Side-chain changes in a minibinder against a DUF3846 domain-containing protein

The surface that this 93-residue minibinder covered on its target, a DUF3846 domain-containing protein, combined an acidic loop, a hydrophobic patch on a short helix, and a second loop presenting valine, proline and histidine. All structures and effects described here were computed, and none came from a binding measurement.

Target sequence: MKAIRKLIRADGAETELHGPHALQDVRQMIGADALDTVSLADRVHVMLVDDEGILKNLPVNPAATRLYQDARGVPHQIRGDVVIVPDSDYAREA

Starting binder: GVYQTDDWIILDFPMASLAEARAFRDEARRFARRRLGRRSELVAVYPAPTPPEARGSGAYSLPYYVRVLVALPRDPALRRVMERAAREILRLQ

Computed backbone of the complex, before any changes:
């Protein structure tokens, strides 16, 4: 199974990422001070989001919002750029 | 304030400062994880600024608020668990 790592910008642009990235690097990549980790519906990947996107009035990310709502069934909108990586990149403490 | 539909409950907690909003977000999220385990995925918690035009009205009495969104599943047993958790979260403040 191939690992998927990508940045999805709020404007819809997607960029492939290479190799695992530390959480600090992800925070810098999307400009987040606090991250929230969202397990996606496939239970293989997580989506890292800016936990303060609404506070910052960042633009809605439609692709990330769809992924979030598919995974959680909550009518919450995701704002700002997001990063998708395999859960295994951060699951060492499970 | 509290608002409920068939599909979810919305809890809004007024906050006097950004620091309080961040602290309450963390507290509510920790409580949801402890209370619900994996089912805490049915709860979203986030801080937000109060719109300036809404300040001074009931639910928007302070400059910030934390919103807690609680999904209400169709399964009756899980729905009751989520409704109880929402009531417990309301008591955190």

At the outset, the binder's first helix offered R22, R25 and R29 to the target's acidic D51 and E52. Binder residues L18, Y46, P47, P49 and Y64 covered the target's I54 and L55, while the binder's W8, A44, Y46 and L69 met the target loop running from V74 to H76. Every substitution below was in the binder, and each mutant was compared with the parent, meaning the best design up to that point.

L18F+R22Y was predicted to diminish binding sharply. In the parent's first helix, L18 lay against target L55 and R22 formed a salt bridge with target E52. The mutant could not be placed reliably on the target. Lost charge pairing or crowding by the aromatic rings could have been responsible, and the starting design remained the parent.

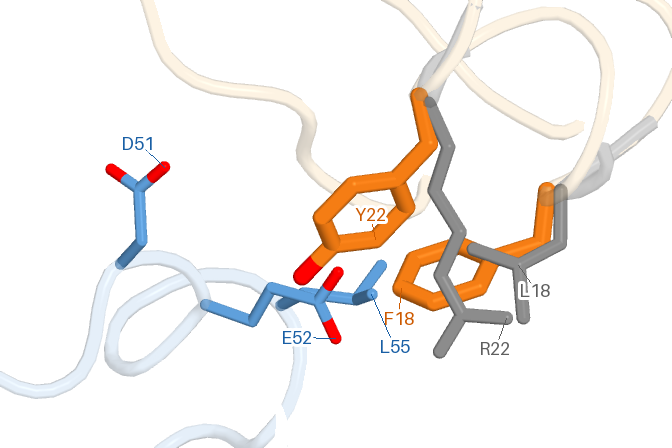
L18F+R22Y laid onto the parent's pose near target D51, E52 and L55, with old side chains gray, new ones orange and target residues blue. These views use one predicted model apiece and draw its polar contacts as dashes; the text goes by what most predictions agree on, which may be fewer bonds.

With L42G+L69E, predicted affinity rose. On the binder's fourth strand, L69 had rested against target V74 and H76. Glutamate kept that contact, extended it to P75 and added a hydrogen bond to the H76 backbone, while binder position 42, in a loop, only grazed the target before and after. The hydrogen bond was an attractive explanation, although glycine may also have let the loop settle differently. Both substitutions were carried forward.

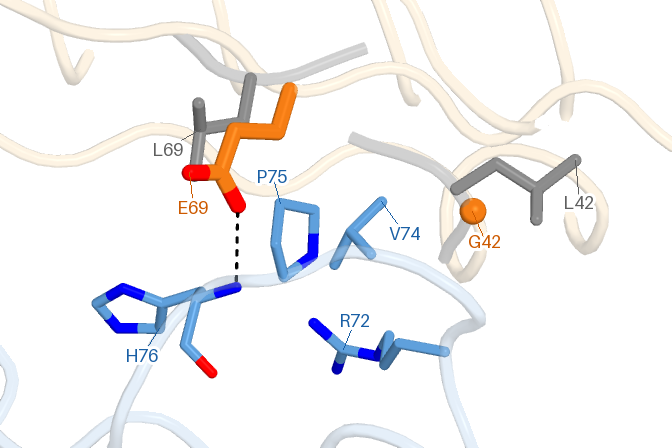
L42G+L69E with target R72, V74, P75 and H76.

I10L+A44H underperformed badly in silico and yielded no trustworthy complex. Both were strand positions with only glancing contacts in the parent, I10 near target P75 and A44 near target Y68, V74 and H76. A histidine ring may not have fitted the space occupied by alanine's methyl group, though I10L could also have disturbed the sheet.

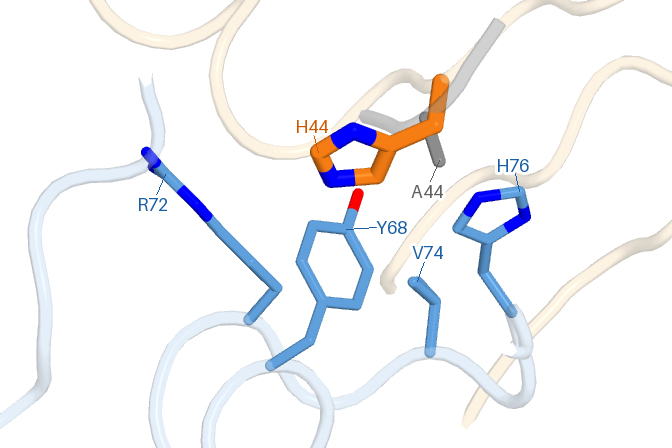
A44H beside target Y68, R72, V74 and H76.

Predicted affinity was far lower for D7Y+R38E, whose binding mode was left uncertain. Both sites were in binder loops, with D7 just brushing target G73 and R38 close to the like-charged target R43. Reversing that charge might have been expected to help, so these contacts did not explain the result.

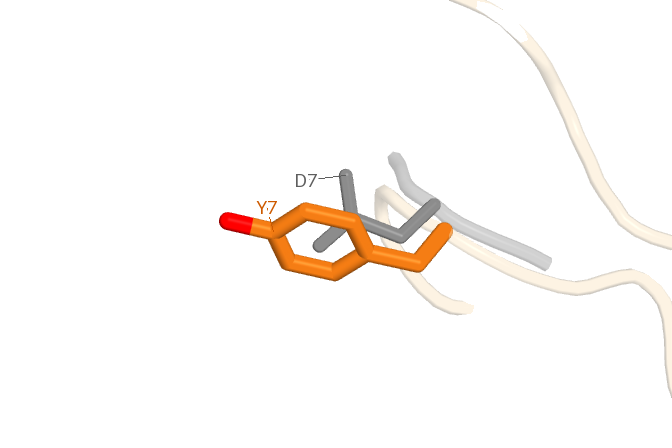
D7Y laid onto the parent's pose, with no target residue near enough to draw.

R22Y+E69D was a poorer predicted binder. It adopted a different pose, in which Y22 gave up the salt bridge to target E52 and instead leaned on target L55 and hydrogen-bonded to its backbone. The shorter D69 left the target's V74 to H76 stretch, forming a hydrogen bond with target Y68 and a salt bridge with target R72. The new polar contacts apparently did not repay what was lost.

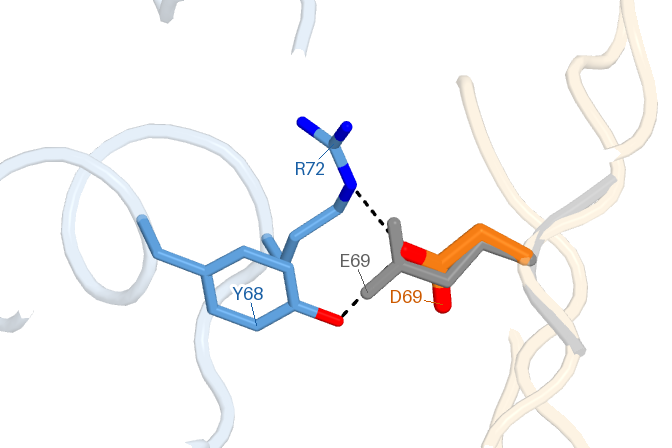
E69D with target Y68 and R72, the old binder laid onto the new pose.

W8Y+T50V was predicted to boost binding. Tyrosine on the second strand sat against target P75 as tryptophan had, a common way for an aromatic ring to meet proline. Binder position 50, in a loop, had no lasting target contact with either side chain. The contacts therefore gave no clear reason for the gain, and this mutant became the parent.

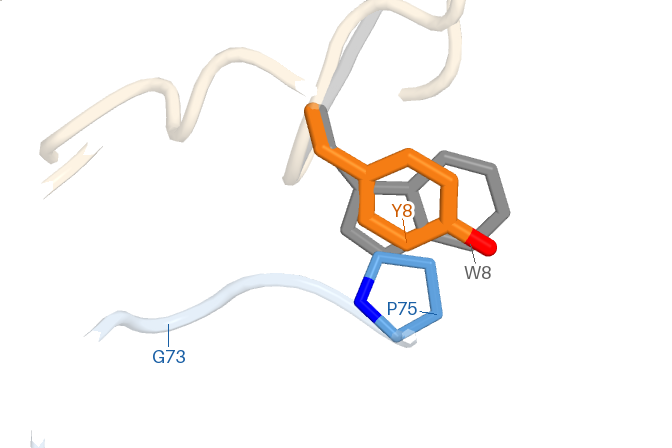
W8Y next to target G73 and P75.

Predicted affinity fell steeply with A44E+E69K, and no dependable pose emerged. The parent's A44 had been nestled against target Y68, where glutamate would have added both bulk and charge. Lysine at binder position 69 could not accept a hydrogen bond as glutamate could, which may have cost the link to the target's H76 backbone.

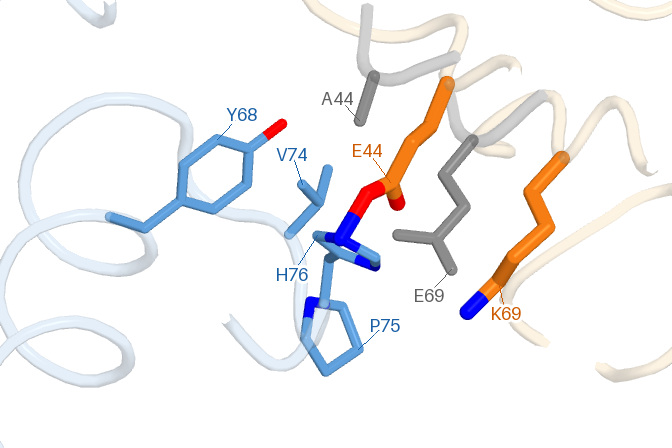
A44E+E69K with target Y68, V74, P75 and H76.

Y8F+V43I left predicted affinity about the same. Phenylalanine still covered target P75, and isoleucine on the third strand only skimmed target R72, as valine had. This suggested that the tyrosine hydroxyl was dispensable. A new hydrogen bond from binder E41 to target S39 brought no evident benefit, and the parent was retained.

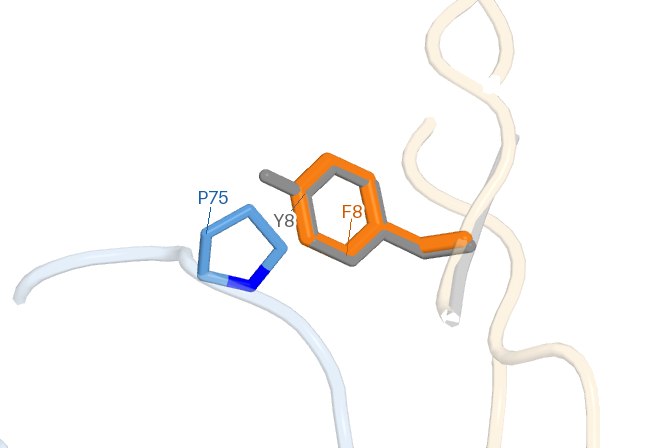
Y8F against target P75.

L18A+E69N was a much poorer predicted binder. Alanine no longer reached target L55, and N69 touched only target V74, losing P75, H76 and the backbone hydrogen bond. Binder R22 moved against target L55 but evidently did not compensate. Shortening these side chains had thinned two separate parts of the interface, so the loss could not be assigned to either alone.

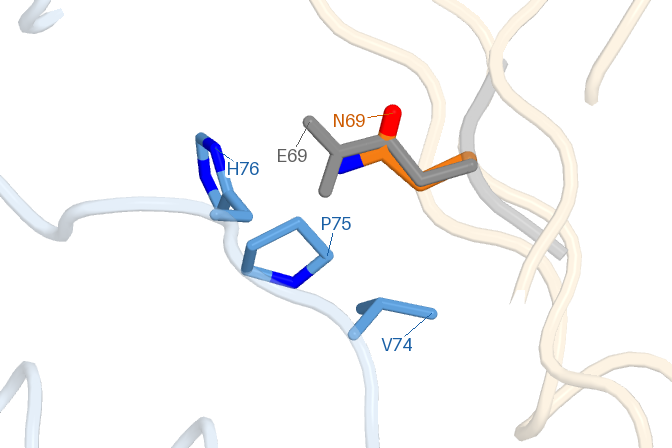
E69N beside target V74, P75 and H76.

For R25L+R38Y, predicted affinity was far lower and the complex could not be modelled with confidence. R25, on the first helix, had formed salt bridges with target D51 and E52, which leucine could not do. Binder R38 had lain against target R43. Leaving the acidic loop without this partner was a plausible cause, although the tyrosine may have contributed.

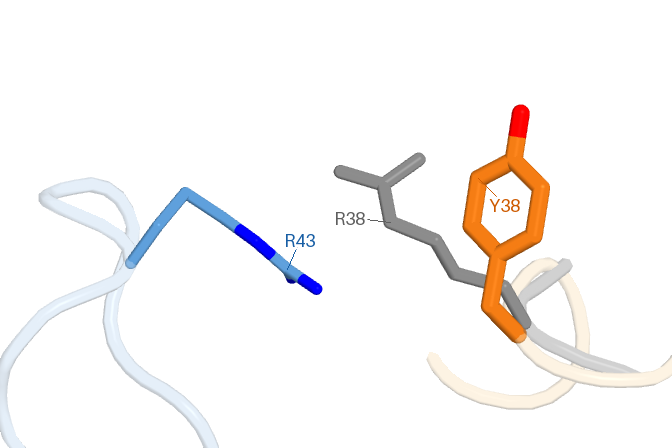
R38Y laid onto the parent's pose near target R43.

R29K+A48I made no appreciable difference in silico. Lysine on the first helix preserved the salt bridge to target D51 and added another to target D36, while isoleucine on the third strand turned a marginal contact into real packing with target I54. A positive charge seemed sufficient at binder position 29, but the added contacts brought no advantage and neither substitution was kept.

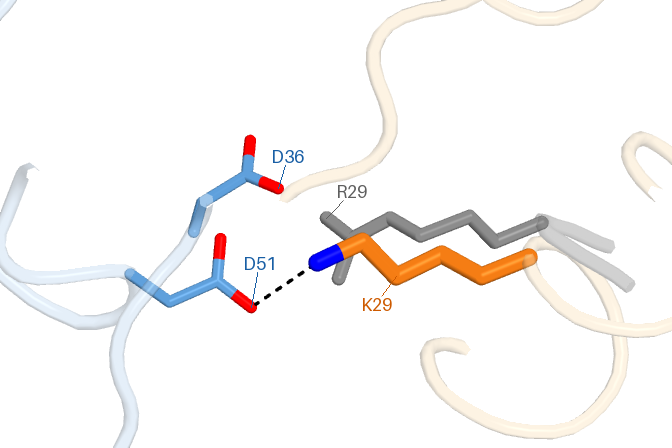
R29K with target D36 and D51.

Predicted affinity also held steady with Y46V+A71S. Valine on the third strand still touched target I54 and H76, and serine on the fourth lay against target G73 as alanine had. The interface apparently did not require an aromatic ring at binder position 46, and it tolerated a small polar residue at 71. The parent stayed unchanged.

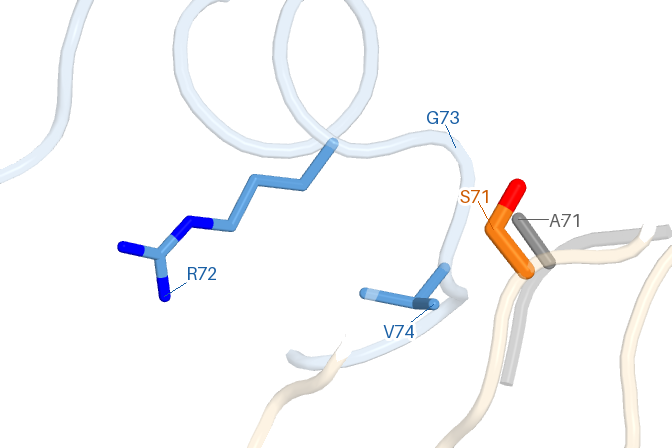
A71S alongside target R72, G73 and V74.

R38Q+V70F was predicted to diminish binding greatly, leaving no credible bound arrangement. Glutamine removed the binder's positive charge near target R43, and phenylalanine replaced a fourth-strand valine that had scarcely met target V74. The ring may have strained the binder's own packing. Alternatively, R38 may have been useful despite its like-charged neighbour, since every mutant replacing it fared badly, though always with a second substitution.

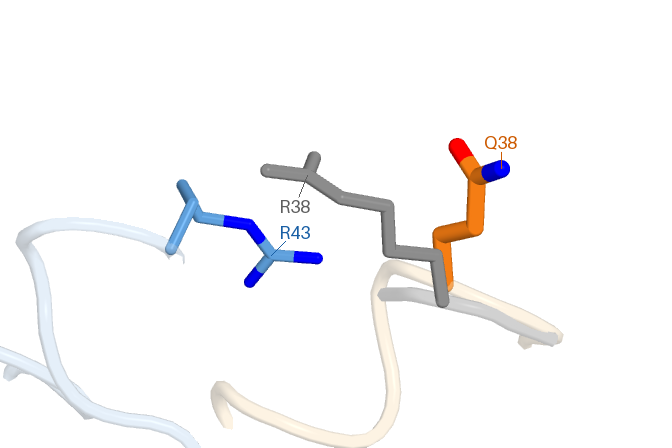
R38Q laid onto the parent's pose near target R43.

A59P+M82R outperformed the parent in silico. Neither the binder's loop position 59 nor position 82 on its second helix held a persistent target contact, before or after. Elsewhere, binder R29 gained packing and a salt bridge with target D36, and binder R39 came against target T37. Any benefit was presumably indirect, perhaps from a stiffer loop or a more polar helix surface. Both substitutions passed into the new parent.

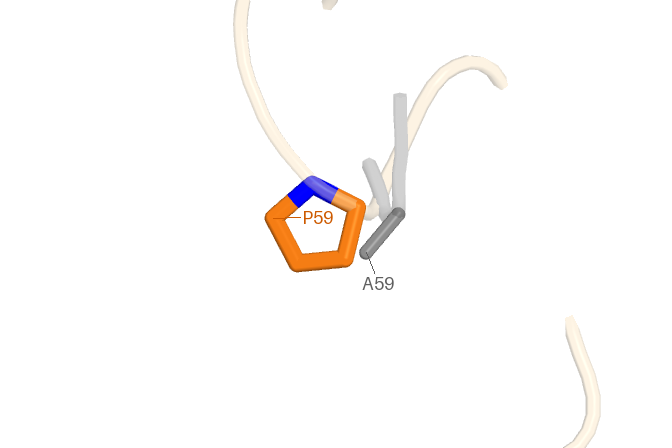
A59P, with no target residue close enough to be drawn.

With Y8E+R39M, predicted affinity dropped heavily and the pose became unreliable. In the parent, the binder's loop residue R39 lay along target T37 and S39, hydrogen-bonded to S39, made a backbone hydrogen bond with target R72 and formed a salt bridge with target D87. Methionine offered similar length without the charge or side-chain hydrogen-bond donors. Glutamate at binder position 8 also removed the ring covering target P75, so either loss could have mattered.

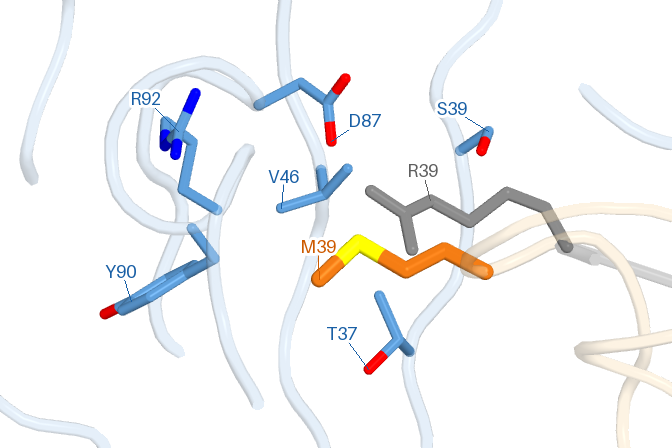
R39M with target residues including T37, S39 and D87.

P47L+P49E underperformed by a wide margin in silico. The two third-strand prolines had helped cover target I54 and L55. In the mutant's altered pose, L47 touched both of those residues, while E49 kept I54, lost L55 and formed a salt bridge with target R79. The prolines may have supplied a backbone shape and a compact nonpolar surface that the new contacts could not replace.

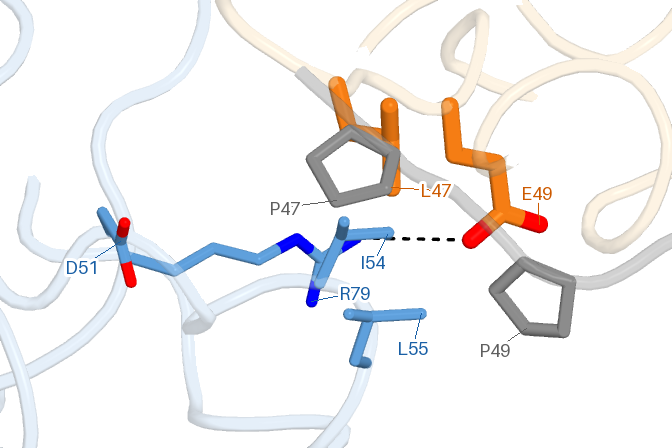
P47L+P49E with target D51, I54, L55 and R79.

L18F+P47F gave a far lower predicted affinity, with no convincing placement on the target. Both original side chains had touched target L55, one from the first helix and the other from the third strand. Two phenylalanines may have overfilled that space. Both mutants containing L18F had now fared badly, but neither tested it alone.

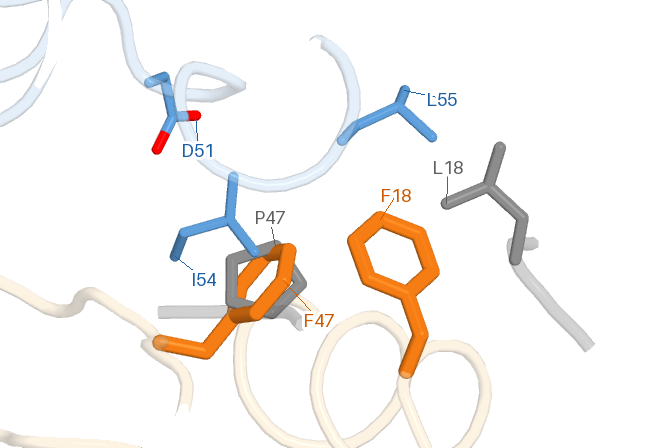
L18F+P47F around target D51, I54 and L55.

R25E+E69Q was a far weaker predicted binder, and its docking was uncertain. Glutamate at binder position 25 would have faced target D51 and E52, replacing attraction with repulsion. Glutamine at binder position 69 retained the length of the glutamate that had reached the target's H76 backbone, but lacked its charge. The reversal at 25 seemed the likelier cause, although the two effects were not separated.

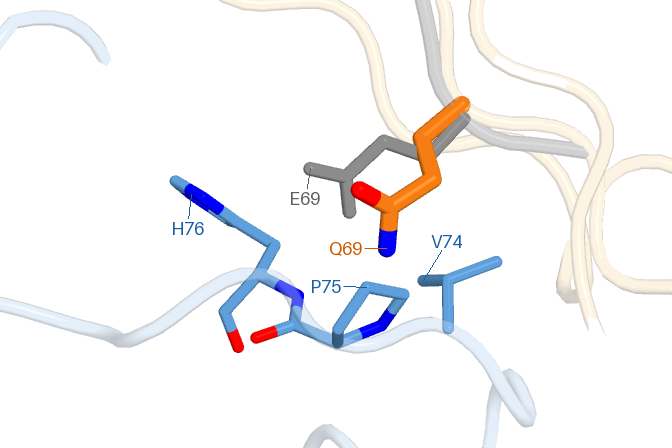
E69Q laid onto the parent's pose beside target V74, P75 and H76.

Predicted affinity fell with Y8W+E69L, which restored two starting residues. Tryptophan still covered target P75, but leucine made only faint contact with target V74 and H76 and lost the backbone hydrogen bond. Binder R39 also lost its contact with target T37 and its salt bridge to target D87. This was consistent with glutamate helping to seat the binder, though the tryptophan may have shared responsibility.

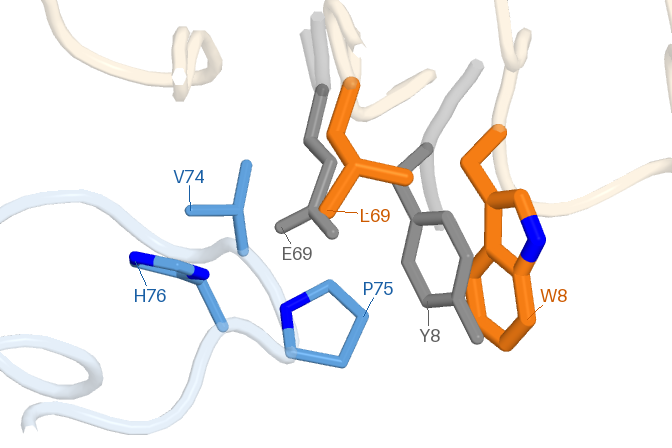
Y8W+E69L with target V74, P75 and H76.

The best design overall was the one reached with A59P+M82R, and it carried W8Y+L42G+T50V+A59P+L69E+M82R relative to the start. Its predicted affinity was far higher than that of the starting binder, and its interface was modelled with confidence.

Final binder: GVYQTDDYIILDFPMASLAEARAFRDEARRFARRRLGRRSEGVAVYPAPVPPEARGSGPYSLPYYVRVEVALPRDPALRRVRERAAREILRLQ

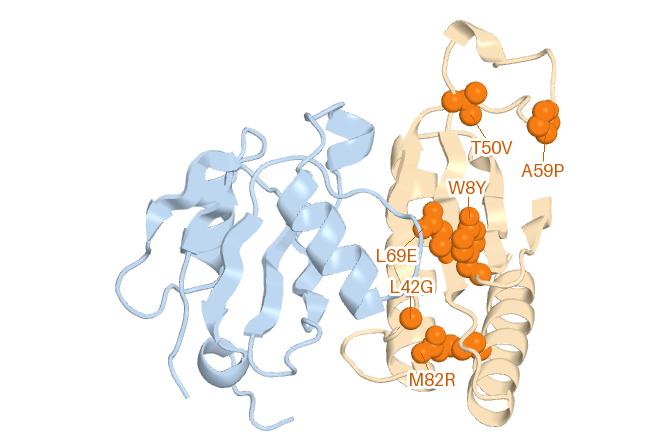
The whole final complex, with the target pale blue, the binder pale orange and side chains that differ from the start as orange spheres.

Because the substitutions came in pairs, the preferences of individual positions remained inferences. The predictions favored positive side chains at binder positions 22, 25 and 29, facing target E52, D51 and D36, with lysine tolerated at 29. They also favored arginine at binder position 39, reaching target S39 and D87. Over target I54 and L55, they favored a close-fitting nonpolar cover from binder L18, P47, P49 and Y64, with tyrosine or valine at 46.

Along the target's G73 to H76 loop, the predictions favored an aromatic ring at binder position 8, small residues at 44 and 71, and glutamate at 69 to hydrogen-bond with the H76 backbone. Every mutant that replaced that glutamate did worse. Other things to avoid, on this evidence, were removing positive charge opposite the target's acidic loop, enlarging binder positions 18, 44 or 47, shrinking binder L18, and replacing binder R38 merely because it sat near another arginine.